Interviewer: The target is the chaperone modulatory protein CbpM from Methylococcales.

Target sequence: MLQEKVFTGVILDENFRITLVEVCRIFEVSAERVIELVDQGVLEPQGGPEPTQWWFDAVAFERLRTALRLAQDLGVNPPGAALVLDLLEELRRTRR

Starting minibinder: SRSRRRRRAAFLFFNAAGEEILRIKREARAAAAEGGSGELSEEARAEIARIKSEMREPVRQYQEEMEEEEREERRRRQ

Predicted starting complex, target first:
Amino acid sequence: MLQEKVFTGVILDENFRITLVEVCRIFEVSAERVIELVDQGVLEPQGGPEPTQWWFDAVAFERLRTALRLAQDLGVNPPGAALVLDLLEELRRTRR
Amino acid sequence: SRSRRRRRAAFLFFNAAGEEILRIKREARAAAAEGGSGELSEEARAEIARIKSEMREPVRQYQEEMEEEEREERRRRQ
């Protein structure tokens, strides 16, 4: 159900919340990989300080999806992905 | 080969610039933990802005290439 909302294009659902376990299942990545992305500034989780308490909004979910594509396409490391994502979001805002 | 060469150049810039920004942010957070507000200094913000300014054009070019590939892929499927 939550995945269907993400697949409809622009993510406007402020109620979108996904846990670390769900992220790992959807993207088929380890929790360690996601924790590294948070540490490197690619993702900003919400919730408590422990990874088991984290949840991610729609923006974080799309950032993760794009970061994984950057790694696959260009071999961009997590710090590089954080930079690219920030600039892509800035470019999209100026297009509005 | 030209396309691959262009991708390798973007990769080098993205990784290096990203690592520098992360380093700056980590240093600022460590300094803030000593009693500061937790915000980046003006010097740190200026340095990050300079790095981002240098990287805007490479990122814009990457975005355009990906959008063009998506348009071509969509046309093939229709």

All structures and effects on binding here are computed predictions, not measurements.

The first step is A10F+V59L. What's its predicted effect on binding?

Designer: Positive. On the binder's second helix, L59 still meets target L87 and L88 but trades V84 for L91, so a longer side chain may suit this leucine patch. F10, on the first helix, has no steady contact. Neither edit can be credited alone, and both enter the working design.

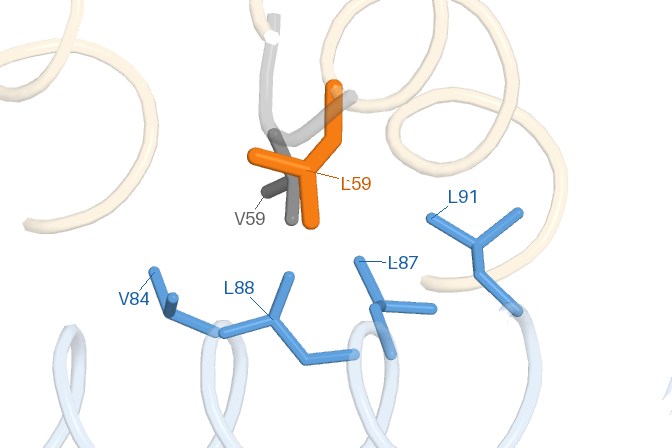
V59L beside target V84, L87, L88 and L91, with the old side chain gray, the new orange and target residues blue. These views use one predicted model apiece and draw its polar contacts as dashes; only those that persist from model to model count as bonds in the text.

Interviewer: Would the F14M variant outcompete the working design?

Designer: No, it is predicted to lose. Methionine at this first-helix position still touches target L83 and V84, but a flexible chain may cover them less well than a rigid ring.

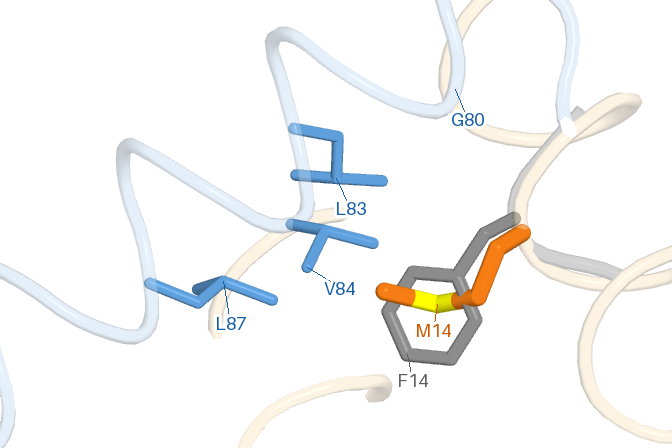
F14M near target L83 and V84.

Interviewer: Is R4E+K52R expected to increase affinity?

Designer: No change is expected, so neither is kept. E4 loses a marginal contact with target D73. On the second helix, R52 keeps the salt bridge to target D86 and adds E90, but leaves L83 and L87. These changes may cancel.

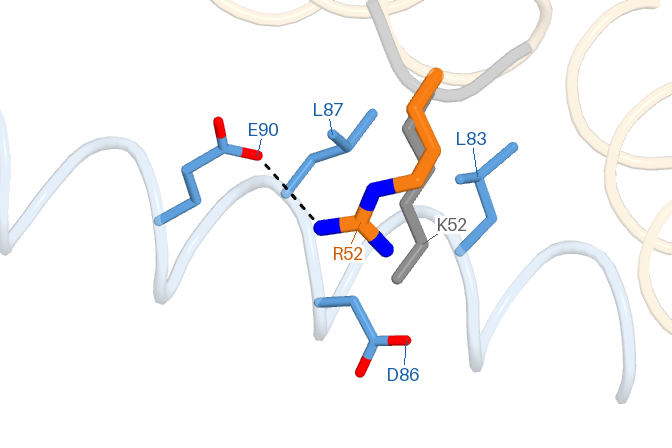
K52R with target L83, D86, L87 and E90.

Interviewer: Does the binder bind better with L59E?

Designer: No, far worse in the prediction. Glutamate stays against target L87 and L88 and loses L91. Placing a charge among leucines probably strips away its water without offering a polar partner.

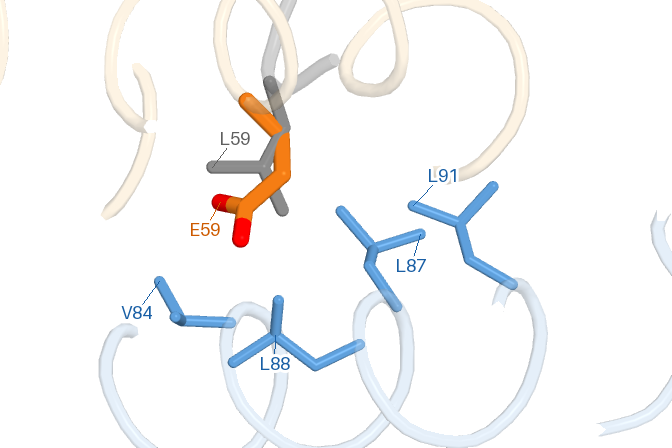
L59E among target L87, L88 and L91.

Interviewer: What's the predicted effect of N15A?

Designer: Strongly negative. N15, on the first helix, hydrogen-bonds to the target backbone at G75 and N77 and rests against V76. Alanine cannot make those bonds and only grazes target N77 and G80, which likely removes an anchor on this loop.

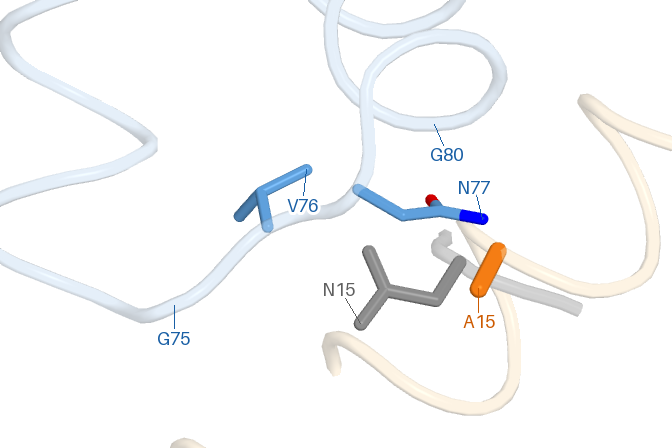
N15A beside target G75, V76 and N77.

Interviewer: Would R26Y+E64D outcompete the working design?

Designer: They look evenly matched in the prediction, so the working design stands. Y26 replaces a salt bridge to target D39 with a hydrogen bond, perhaps an adequate substitute. D64 gives up only a faint contact with target R95.

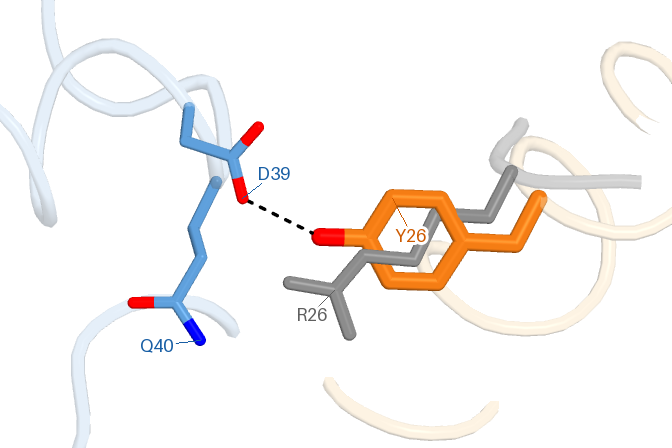
R26Y near target D39 and Q40.

Interviewer: Is F14Q+E42P expected to increase affinity?

Designer: No; a large decrease is expected. Q14 still reaches target L83 and V84, but offers a polar amide to a hydrophobic surface. P42 has no steady target contact, though proline could disturb the second helix. Either might be responsible.

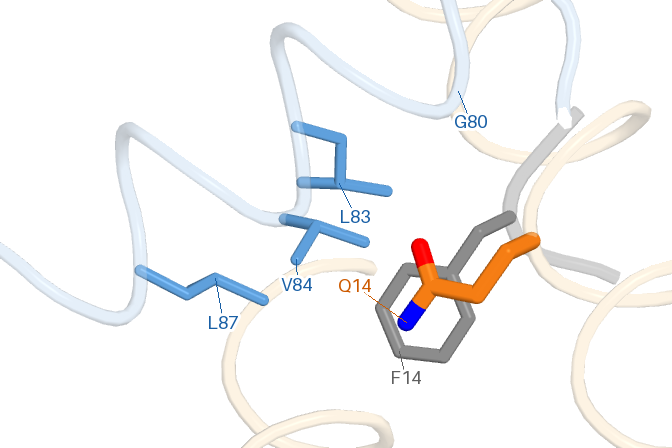
F14Q beside target L83 and V84.

Interviewer: Does it bind better with I21V?

Designer: No, it is modelled as worse. I21, on the first helix, leans on target L83. Valine, a carbon smaller, apparently cannot reach it.

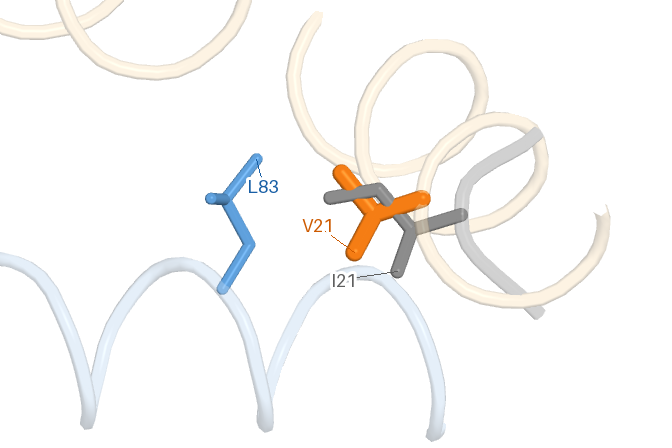
I21V and target L83.

Interviewer: What effect is predicted for N15H+K52R?

Designer: A strongly negative one. H15 hydrogen-bonds to target N77 but loses asparagine's bonds to the loop backbone. R52 again pairs with target D86 and E90. Since K52R appeared in a neutral step, suspicion falls on histidine, although it isn't tested alone.

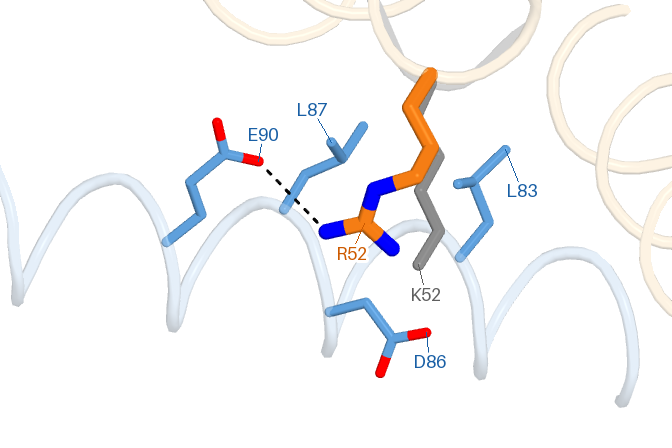
K52R near target D86, L87 and E90.

Interviewer: Would Q63L outcompete the working design?

Designer: Yes, it is predicted to. Q63, on the second helix, only brushes target L88 and L91, whereas leucine settles against L88, plausibly extending the hydrophobic contact beside binder L59. Q63L joins the working design.

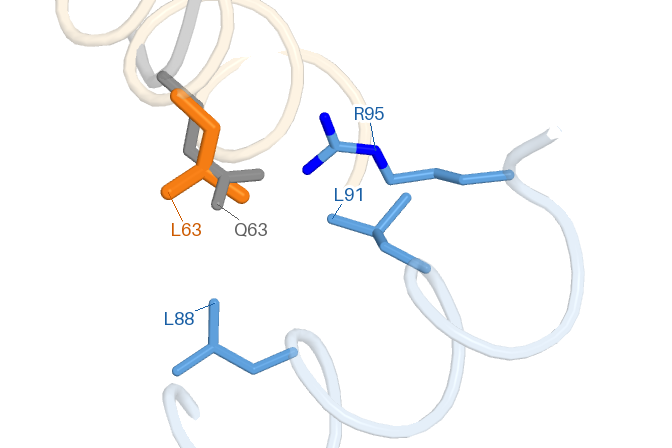
Q63L with target L88, L91 and R95.

Interviewer: Is F14A expected to increase affinity?

Designer: No; a decrease is expected. Alanine scarcely reaches target L83 and V84, and binder R8 loses its contacts too. With the methionine result, this suggests the site favors a large ring.

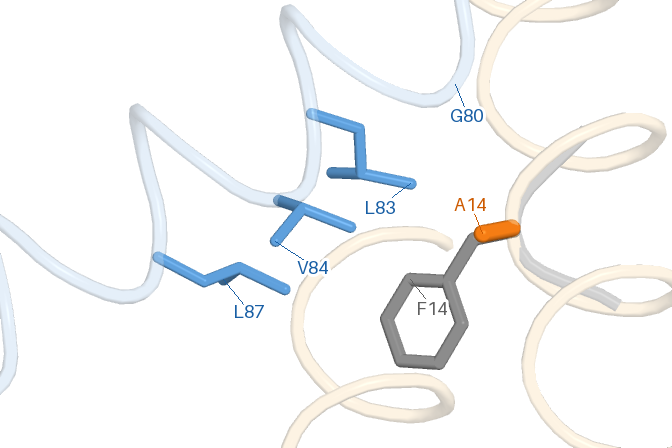
F14A near target G80, L83 and V84.

Interviewer: Does it bind better with R4I+M55A?

Designer: No, worse by prediction. I4 loses light contacts with target D73 and L74, while A55, on the second helix, only skims target L83, where methionine sat. Lost packing may matter, but the edits aren't separated.

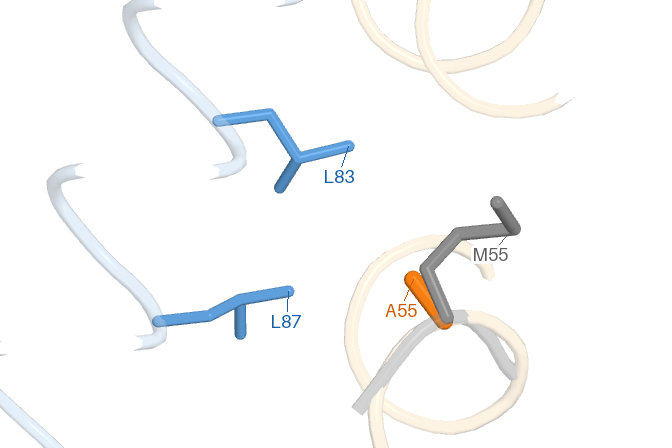
M55A near target L83 and L87, with the old binder laid onto the new pose.

Interviewer: What's the predicted effect of I21F+R56Y?

Designer: Strongly negative. F21 still meets target L83. On the second helix, Y56 keeps target L91 but loses L87 and the salt bridge to E90. The missing charge or crowding by either ring could explain it.

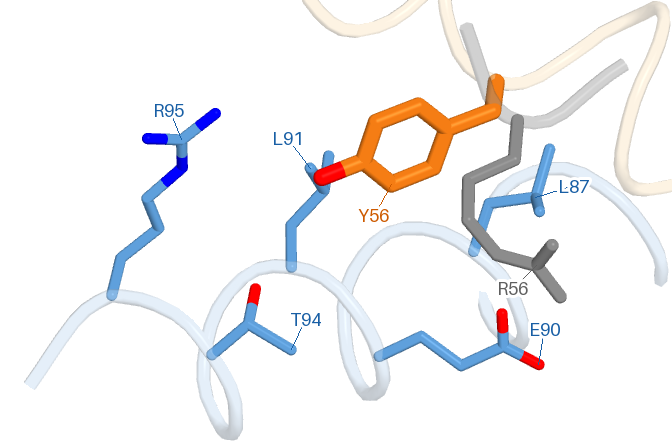
R56Y beside target L87, E90 and L91.

Interviewer: Would G18A+L22S outcompete the working design?

Designer: No, it is expected to lose badly. On the first helix, A18 presses against target P79 and L83, which glycine only grazed. S22 swaps leucine's packing against target Q40 for a hydrogen bond, and binder R26 loses its salt bridge to target D39. The added methyl may act as a wedge, or leucine's bulk may be missed.

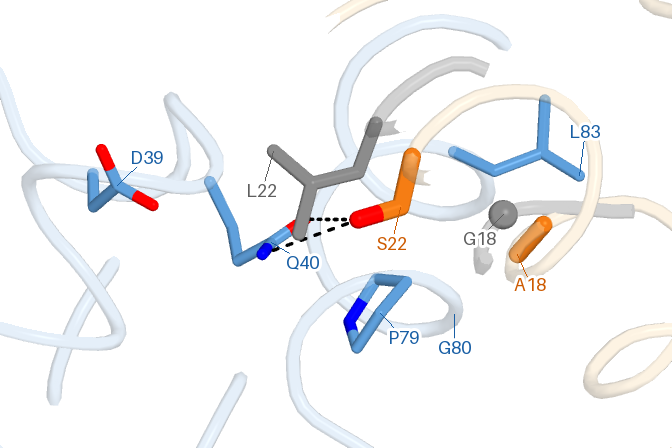
G18A+L22S near target Q40, P79 and L83.

Interviewer: Is F11Y+F14Q expected to increase affinity?

Designer: No; a large drop is expected. Y11 keeps target L74 and V76 but loses V84, while Q14 loses target L83. Both add polarity to the first helix's hydrophobic face, which probably suits these partners poorly.

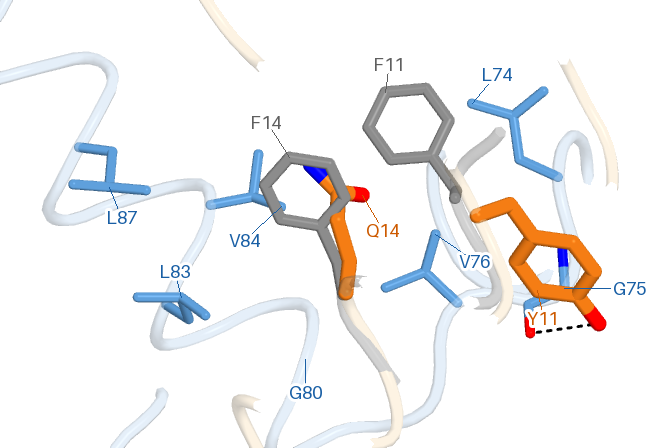
F11Y+F14Q with target L74, V76, L83 and V84.

Interviewer: Does it bind better with G18N+E19F?

Designer: No, it is predicted to be far worse. In the working design, G18 lies close to target P79, G80 and L83, and E19 hydrogen-bonds to target N77. The variant can't be placed reliably, so crowding or a lost bond is only a guess.

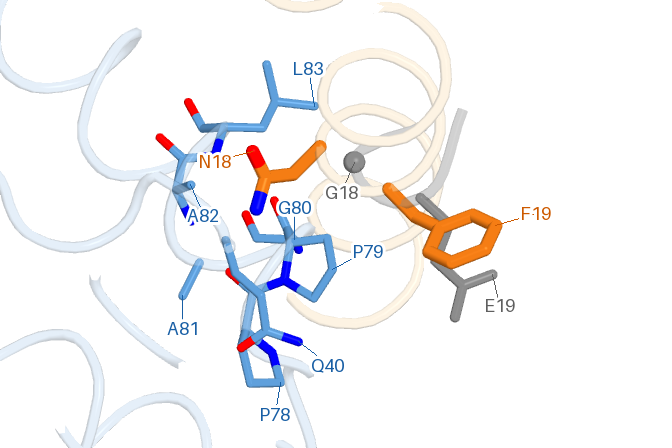
G18N+E19F near target P79, G80 and L83, with the variant laid onto the earlier design's pose.

Interviewer: What's the predicted effect of R8L+F11Y?

Designer: Negative. R8, early in the first helix, hydrogen-bonds to the target backbone at Q72 and D73 and touches L74; leucine does neither. Y11 shifts from target L74, V76 and V84 to G75. Binder F10 picks up target L74 and V76, apparently without making up the loss.

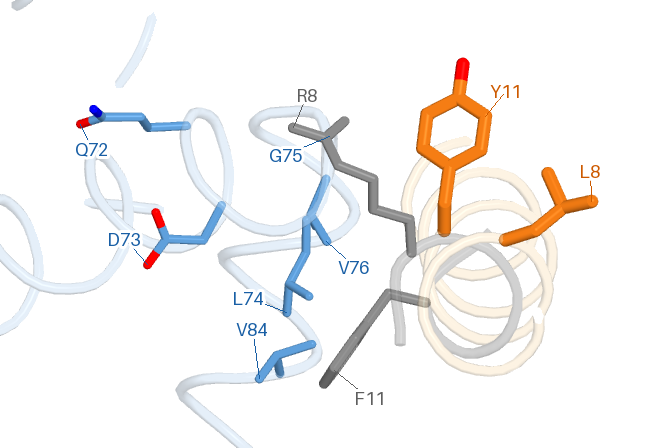
R8L+F11Y beside target Q72, D73, L74 and V76.

Interviewer: Would R8W outcompete the working design?

Designer: No, it is predicted to lose. Tryptophan finds no steady contact, suggesting that arginine's reach and hydrogen bonds to target Q72 and D73 matter more than bulk.

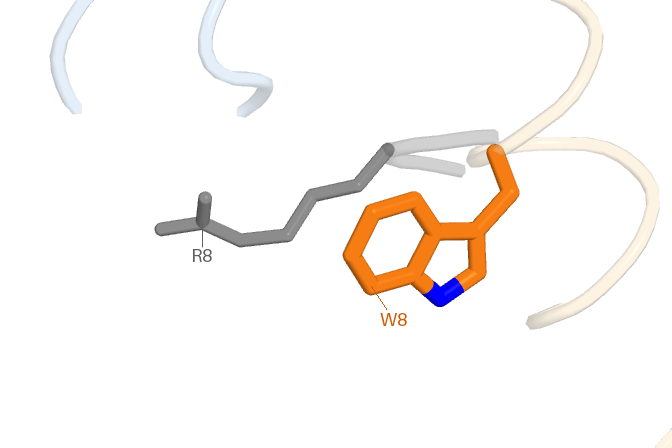
R8W, with the old binder laid onto the new pose and no target residue close enough to draw.

Interviewer: Which design is best overall?

Designer: The one carrying A10F+V59L+Q63L, predicted to bind far better than the start, with a confidently modelled interface.

Final sequence: SRSRRRRRAFFLFFNAAGEEILRIKREARAAAAEGGSGELSEEARAEIARIKSEMREPLRQYLEEMEEEEREERRRRQ

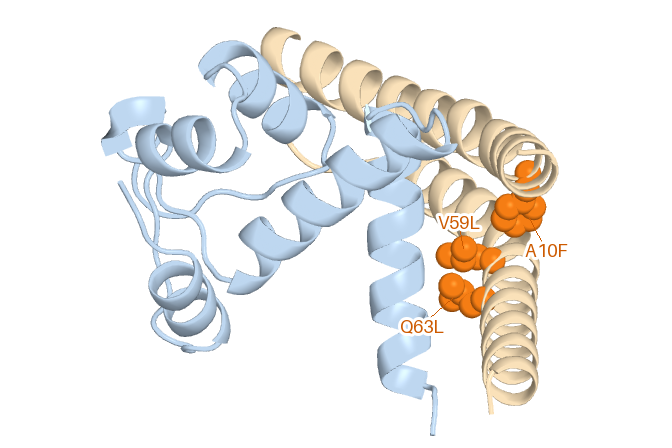
The final complex, with the target pale blue, the binder pale orange and the A10F+V59L+Q63L side chains as orange spheres.

Interviewer: What does this target want from a binder?

Designer: The predictions favor a hydrophobic face spanning both helices. Binder F11 and F14 together cover target L74, V76, L83 and V84, binder I21 and M55 meet target L83, and leucines at binder positions 59 and 63 fit the patch of target L87, L88 and L91.

Around that face, they favor polar anchors: binder N15 and R8 bonding to the target backbone, and binder R26, K52 and R56 facing target D39, D86 and E90, with some latitude at positions 26 and 52.

They disfavor charge at binder position 59, smaller side chains at 14 or 21, and losing the backbone bonds from 8 or 15. On the less certain evidence of paired edits, they also favor keeping 11 and 14 nonpolar, 18 tiny, 22 and 55 large and hydrophobic, and 56 positively charged.